Interviewer: The target is a glutathione transferase from Panagrolaimidae, with this sequence: MSSFKLEYFPSRYFGEPARLLLHYVGQKFEDHRTDREKEWDTRKETTPFGTIPVLTVDGVQIGQSSAIYHYLARRFGLEGKGELEIATVNALGDYLKDFMNANLPYVIASFRQPDDVERLKTEVLVPNLHKYLPKFVSLLKASKSDFFADSGLTWVDFAISEYFDSMSKAAPEVTGKYTELQEHSKRVHSLPQLQSYLSSRPVTPW

The starting design is a 74-residue minibinder: SEDKKLMSELFLKMVKYIQANPSGASEKEVDEQFEGFLADLKKRGIEVEMTPKKRALARDLLGELMKLYEIFSN

This is the structural model for those sequences.
């Protein structure tokens, strides 16, 4: 019986897709929420790449969020069916990461630069929502399933739904226009396997 | 205010720098970017009185940006 430990900050962001996947498949794991002030400076020196999330499986540390998602998805049958679908799922994950990185000035300002939050919402977040969300809508509508992959649920549905939920808290007046993505997020968050975790997880802005 | 505008400009410059250097912007490298920002302001004819208090506030901002970047990068 393999041991699983996930280390990330007390945030959803890059940790939550892995948490949701592990809860969905019923794999027990240590959900370690790293204290930034008390433990991260020491732990950082011993991580594979100086960052978290880190997934440890039977003592083997896997760094980089995308690698963690790919490993878990393959291990538990949530990567997609066939080489081309797996590639398109992974490409969509990369596109999501581009979207998240583009919004980073706004996200950081929301914690530390309150005088710039509204300006960066207008100048960074809202334009990026209009740039990226239409492609997510078109891909979802083209899918033969209720999820982004034709074969059904994959790891990327957890990642997209969580980030869209965070965007909906930041700019509900914009995300409210993307009803297909709202329904997708509701669909993922209504999965029976997730209900216990979703009802008990910490509430975080990101 | 003039100070708020300067802090906003510093904030955006440093977020861009940190994004371009994801493997690690050390405290020394961040300090060097801050001094470069001040030198650039001087070349632009913008006089900034860097009291010890203002310098401490700028270093505090930069330290917090590094912490937040680690949370929301990768």
């Amino acid at each position: 019986m393999s041991s699983f430990k996930l280390e990330y900050f007390p945030s959803r962001y890059f940790g939550e897709p892995a948490r949701l996947l592990l809860h969905y498949v019923g794999q027990k794991f240590e959900d370690h929420r790293t204290d930034r002030e008390k433990e991260w400076d020491t732990r950082k020196e011993t991580t594979p790449f100086g960052t978290i999330p880190v997934l440890t499986v039977d003592g083997v540390q896997i760094g980089q969020s995308s690698a963690i998602y790919h490993y878990l998805a393959r291990r538990f049958g949530l990567e997609g069916k066939g080489e081309l679908e797996i590639a398109t799922v992974n490409a969509l994950g990369d596109y999501l990461k581009d979207f998240m990185n583009a919004n980073l000035p706004y996200v950081i300002a929301s914690f530390r630069q309150p005088d710039d939050v509204e300006r960066l919402k207008t100048e960074v977040l809202v334009p990026n929502l209009h740039k990226y969300l239409p492609k997510f809508v078109s891909l979802l509508k083209a899918s033969k399933s209720d999820f982004f992959a034709d074969s059904g649920l994959t790891w990327v549905d957890f990642a997209i739904s969580e980030y869209f939920d965070s965007m909906s808290k930041a700019a509900p007046e914009v995300t409210g226009k993307y009803t297909e993505l709202q329904e997708h997020s509701k669909r993922v968050h209504s999965l029976p396997q997730l209900q216990s975790y979703l009802s008990s997880r910490p509430v975080t802005p990101w | 205010s003039e100070d708020k505008k300067l802090m906003s400009e510093l904030f955006l410059k440093m977020v861009k720098y940190i994004q371009a250097n994801p493997s690690g912007a050390s405290e020394k490298e961040v300090d060097e970017q801050f001094e470069g920002f001040l030198a650039d302001l001087k070349k632009r004819g913008i006089e900034v009185e860097m009291t010890p208090k203002k310098r401490a506030l700028a270093r505090d901002l930069l330290g917090e940006l590094m912490k937040l970047y680690e949370i929301f990068s990768n």

Where do the two meet?

Designer: Everything I say about structure and binding comes from computational predictions, not measurements. The binder's first helix lies against target residues from N101 to L120. Its third helix runs past target R112 and F111 toward Y8, F9, Y13 and R36, and its tail reaches target T51, Q64 and S65. Each round compares a variant with the parent sequence, meaning the best design so far.

Interviewer: Binder F72, in the third helix, sits among target Y13, L104, V107, F111 and W206. If F72N were the only difference from the parent sequence, would binding remain the same?

Designer: No, it is predicted to decrease. Of those partners, asparagine keeps only Y13 and L104, although binder Q19 picks up target P105. A small polar amide is probably a poor filling for this largely aromatic pocket. F72 stays.

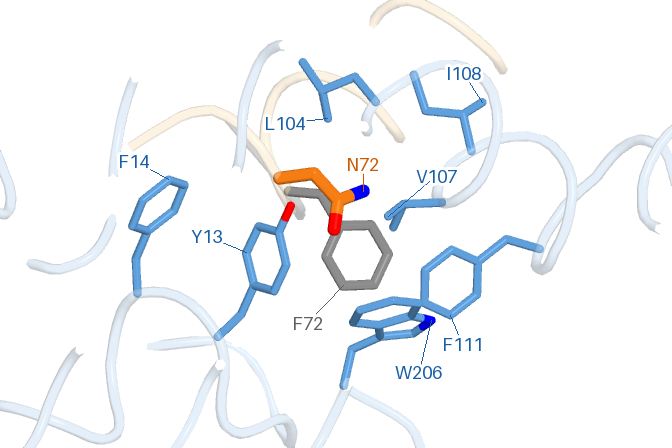
F72N with target Y13, L104, V107, F111 and W206, showing the old side chain in gray, the new one in orange and target residues in blue. The close-ups each come from a single predicted structure, whose polar contacts are dashed; the description keeps to bonds found in a majority of the models.

Interviewer: The binder's terminal N74 hydrogen-bonds to target T51 and Q64 and, through its backbone, to S65. Before I put N74E on the order sheet, does it hurt binding?

Designer: No, it's essentially neutral in the prediction. Glutamate forms a salt bridge with target K97, touches F14 and T51, and hydrogen-bonds with Q64 and S65. The cost of stripping water from a charge may cancel the gain. The parent sequence keeps N74.

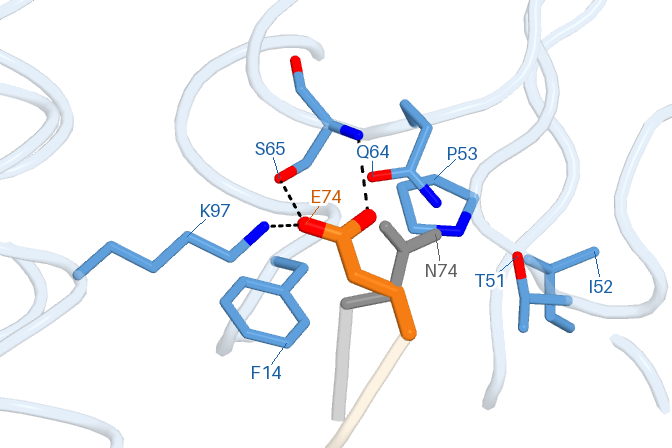
N74E among target F14, T51, Q64, S65 and K97.

Interviewer: Binder E64, in the third helix, lies against target R112 and forms a salt bridge with it. Is binding impaired by E64Q?

Designer: No, predicted binding is preserved. Glutamine still rests on the arginine and hydrogen-bonds to it, which suggests a neutral polar partner can stand in for the charged one. The mutation isn't carried forward.

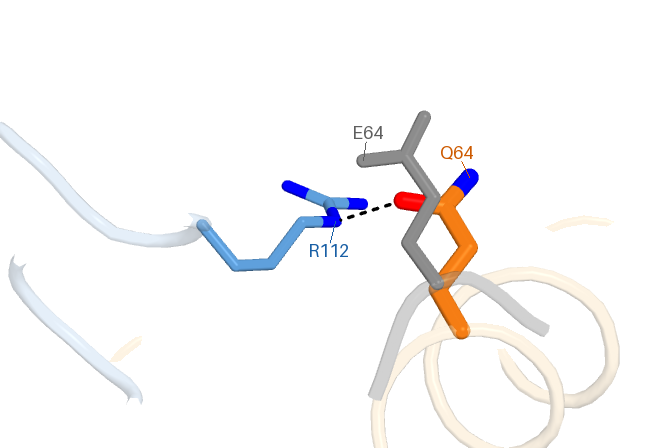
E64Q beside target R112.

Interviewer: Can you tell me whether E64D, shortening that same partner of target R112, improves or worsens binding?

Designer: It improves predicted binding. Aspartate keeps both the packing and the salt bridge, so the contacts alone don't explain the gain. With one methylene fewer, it may lose less freedom on pairing or fit the spacing better. D64 enters the parent sequence.

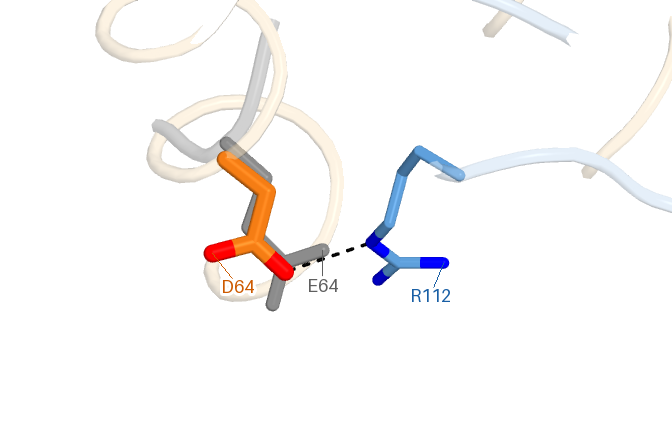
E64D beside target R112.

Interviewer: Binder K54, in the third helix, has no lasting contact with the target. With K54Q as the only difference, would binding remain the same?

Designer: No, it is predicted to increase greatly. Glutamine makes no lasting contact either, but binder F11 and L12 now meet target P105, and binder L61 reaches target Q113, while binder F72 loses target L104. Removing the charge may alter how the helices settle, though no direct contact accounts for the effect. Q54 is carried forward.

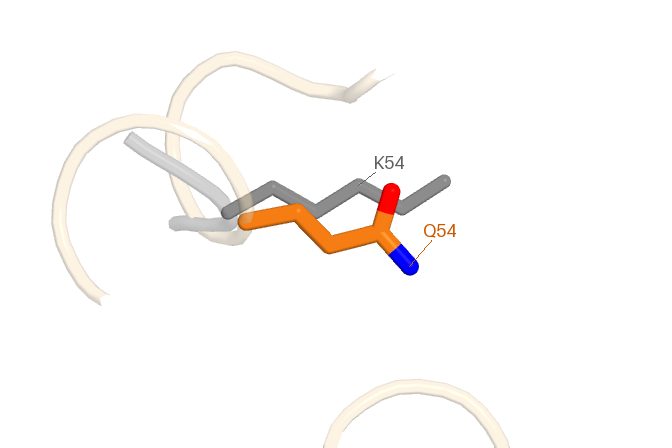
K54Q, with the old binder laid onto the new pose and no target residue near enough to draw.

Interviewer: Binder F11, in the first helix, nestles against target P105, I108, A109, Q113 and L120. Before I order F11N, does it hurt binding?

Designer: Yes, predicted binding suffers badly. Asparagine gives up all that packing for a hydrogen bond to target D116. Elsewhere, binder S8 gains a backbone hydrogen bond to target R119, and binder L68 loses target R112. The new polar bonds apparently cannot replace a ring covering a mostly nonpolar patch. F11 stays.

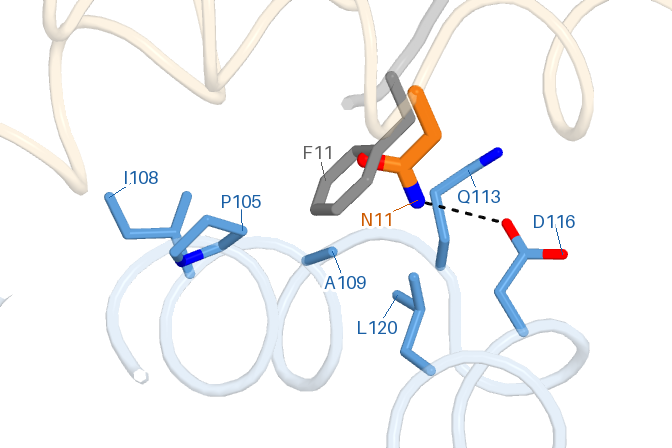
F11N with target P105, I108, A109, Q113, D116 and L120.

Interviewer: Is binding impaired by F11Y, which adds a hydroxyl to the ring on that patch?

Designer: No, it's expected to be preserved. Tyrosine keeps the same packing partners and adds hydrogen bonds to the target backbone at P105 and A109. Taken with the asparagine result, this suggests the ring does the work, while the hydroxyl merely trades bonds to water for bonds to protein. The parent sequence is unchanged.

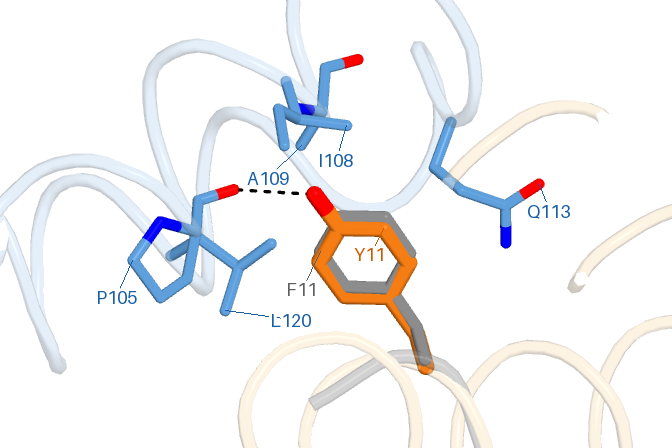
F11Y with target P105, I108, A109, Q113 and L120.

Interviewer: Binder L65, in the third helix, leans on target R112. Does L65I improve or worsen binding?

Designer: It improves it, according to the prediction. Isoleucine contacts target I108 instead. Binder I71 also gains target R36, while binder F11 loses target P105 and binder L68 loses target R112. Branching closer to the backbone may direct the side chain toward a more suitable hydrophobic partner. I65 joins D64 and Q54 in the parent sequence.

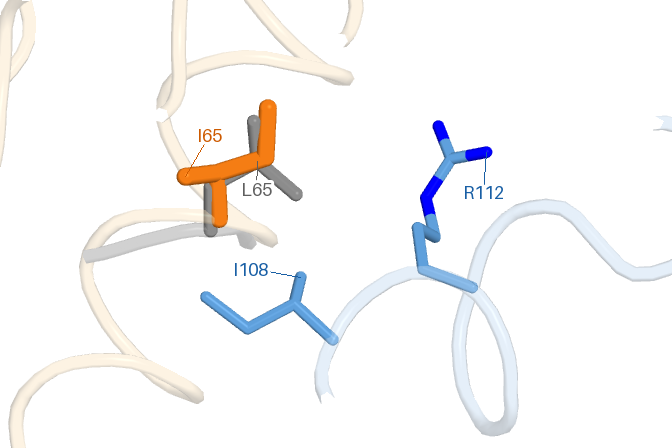
L65I with target I108 and R112.

Interviewer: Binder K67, in the same helix, lies along target R36. If K67R were the only change, would binding remain the same?

Designer: Yes, computed binding would stay about level. Arginine rests on R36 too. Both residues offer a long chain with a positive tip, so the target probably sees little difference. K67 is retained.

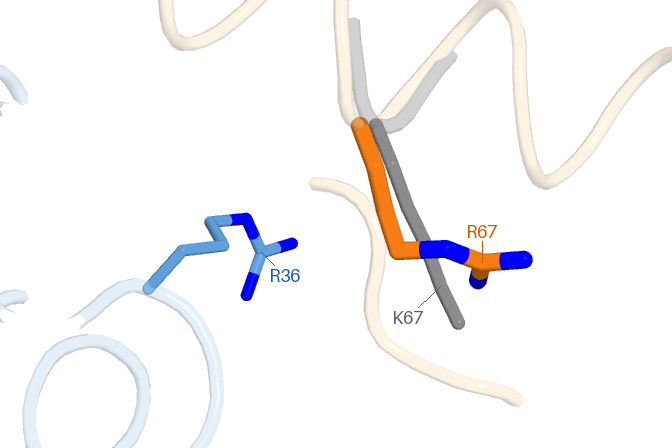
K67R beside target R36.

Interviewer: Back at the tail, binder N74 touches target T51 and Q64, with hydrogen bonds to T51 and S65. Before N74T goes on the order sheet, does it hurt binding?

Designer: No, it's modelled as essentially neutral. Threonine loses T51 but still touches Q64, and its backbone bonds to S65. Every residue tried here keeps Q64 and S65, partly through the backbone, which may explain the tolerance. N74 stays.

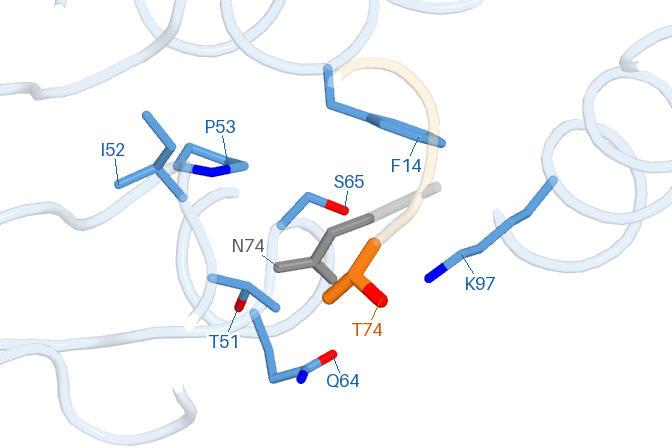
N74T among target F14, T51, Q64, S65 and K97.

Interviewer: Binder I71, late in the third helix, contacts target F9 and R36, and its backbone hydrogen-bonds to target Y8. Is binding impaired by I71Y?

Designer: No, the prediction has it preserved. Tyrosine keeps those interactions, while binder F11 regains target P105 and binder F72 regains target L104. There seems to be room for a ring but no clear reward for it, so I71 remains.

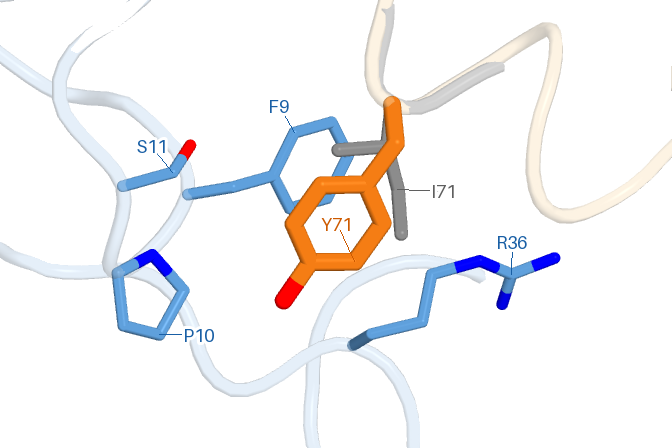
I71Y with target F9, P10, S11 and R36.

Interviewer: Binder K4, early in the first helix, forms a salt bridge with target D115. Can you tell me whether K4H improves or worsens binding?

Designer: Neither; the prediction looks neutral. Histidine sits against D115 and hydrogen-bonds to it. The salt bridge may contribute little, as is common where water competes for the charges. The parent sequence keeps K4.

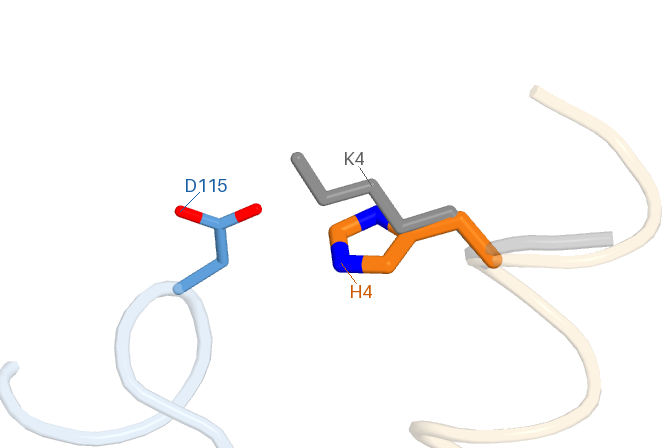
K4H beside target D115.

Interviewer: With I65 in place, binder F11 touches target I108, A109, Q113 and L120. If F11Y were the only difference from this parent sequence, would binding remain the same?

Designer: Yes, it is expected to be about the same. Tyrosine again bonds to the target backbone at P105 and A109 and restores packing against P105, while binder V15 loses target I108. Either ring appears adequate in both backgrounds, and F11 stays.

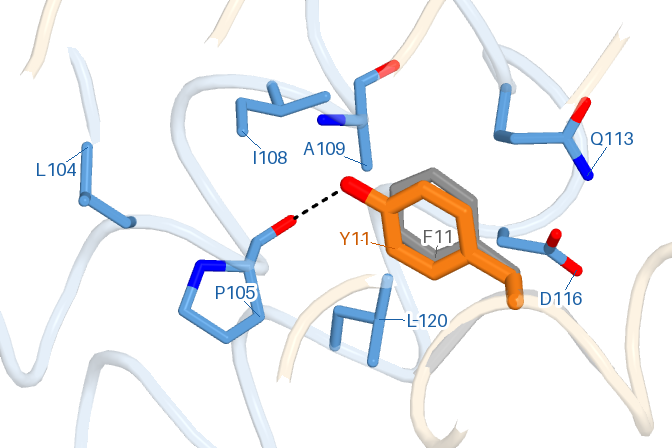
F11Y with target L104, P105, I108, A109, Q113, D116 and L120.

Interviewer: Binder M7, in the first helix, only grazes target Q113. Before I order M7L, does it hurt binding?

Designer: No, its predicted effect is essentially neutral. Leucine is just as marginal a neighbor of Q113, and binder I71 loses target R36. This position probably engages the target too little for a hydrophobic swap to matter. The mutation is left out.

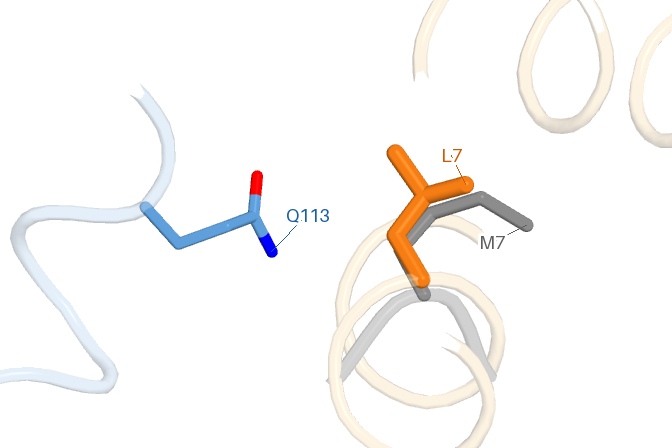
M7L near target Q113.

Interviewer: Binder L61, in the third helix, presses against target R112 and Q113. Is binding impaired by L61S?

Designer: Yes, modelled binding is impaired. Serine hydrogen-bonds to R112 but loses the packing against both residues. Arginine and glutamine have carbon stems beneath their polar tips, and covering those with leucine is probably worth more than the new bond. L61 stays.

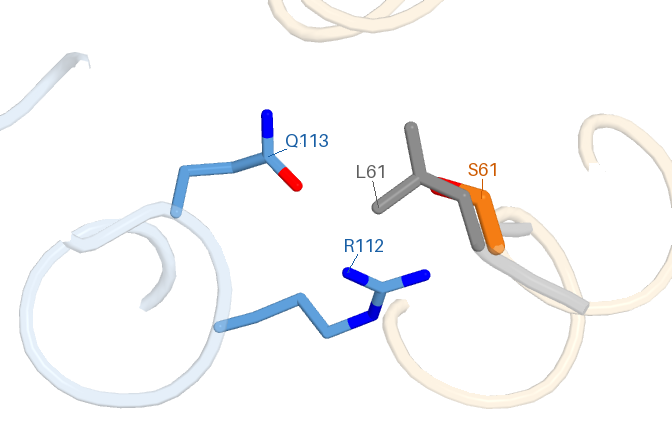
L61S with target R112 and Q113.

Interviewer: Returning to binder K4 and its salt bridge with target D115, does K4Q improve or worsen binding?

Designer: Neither; computed binding hardly moves. Glutamine only brushes D115, so the salt bridge goes with little to replace it. Together with the histidine round, that suggests this pairing is dispensable. The parent sequence is unchanged.

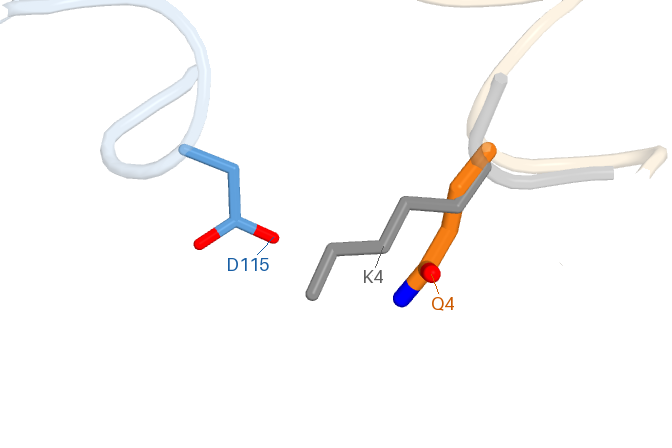
K4Q near target D115.

Interviewer: Binder D60, in the third helix, is just within reach of target R112. With D60E as the only difference, would binding remain the same?

Designer: Yes, it is predicted to stay much the same. Despite its extra length, glutamate also makes only glancing contact. The position may be poorly placed to engage an arginine already paired with binder D64. D60 remains.

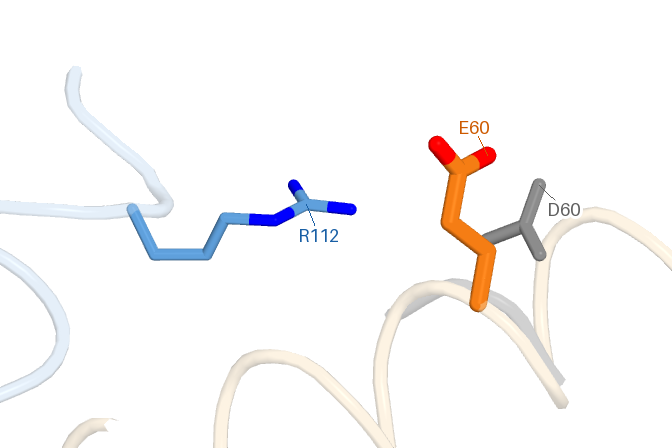
D60E near target R112.

Interviewer: Binder L68, in the third helix, fits against target I108 and F111. Before I put L68A on the order sheet, does it hurt binding?

Designer: Yes, binding is predicted to suffer. Alanine keeps I108 but no longer reaches F111. Binder L61 loses its packing against target R112, binder D64 loses its salt bridge there, and binder I71 loses target R36. Leucine's bulk likely both fills a hydrophobic space and steadies the neighboring contacts. L68 stays.

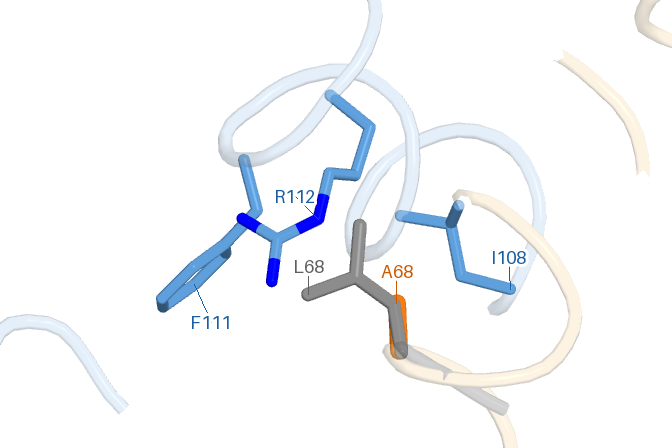
L68A with target I108, F111 and R112.

Interviewer: Which design ranks best overall?

Designer: The one carrying K54Q, E64D and L65I. Its predicted binding is far better than the starting design's, and its interface is modelled with confidence. Its sequence is: SEDKKLMSELFLKMVKYIQANPSGASEKEVDEQFEGFLADLKKRGIEVEMTPKQRALARDLLGDIMKLYEIFSN

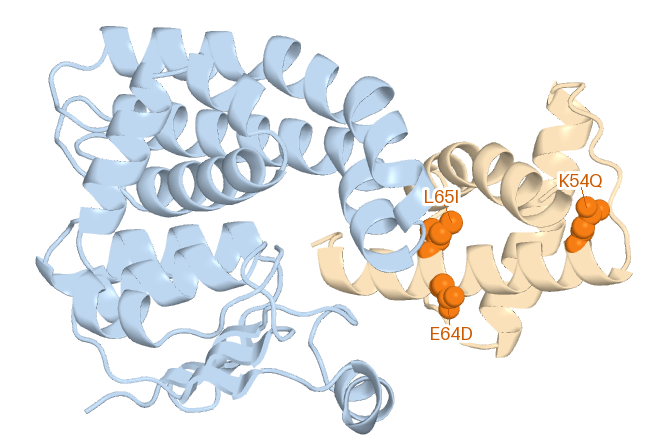
The whole final complex, with the target pale blue, the binder pale orange and the side chains changed by K54Q, E64D and L65I as orange spheres.

Interviewer: What does this target want from a binder?

Designer: The predictions favor large hydrophobic side chains on both contacting helices. Binder position 11 suits an aromatic ring, phenylalanine or tyrosine, over target I108, A109 and L120. Binder F72 fills the pocket of target Y13, V107, F111 and W206. Leucine at binder position 68 covers target I108 and F111, and leucine at 61 covers target R112 and Q113.

Around those anchors, they favor isoleucine at binder position 65, aspartate at 64 facing target R112, and glutamine over lysine at 54, whose large effect appears indirect. Binder positions 4, 7, 60, 67, 71 and 74 tolerate the mutations tried without a clear gain. What the predictions disfavor is replacing an anchor with a small or small polar side chain, even when the replacement makes a new hydrogen bond.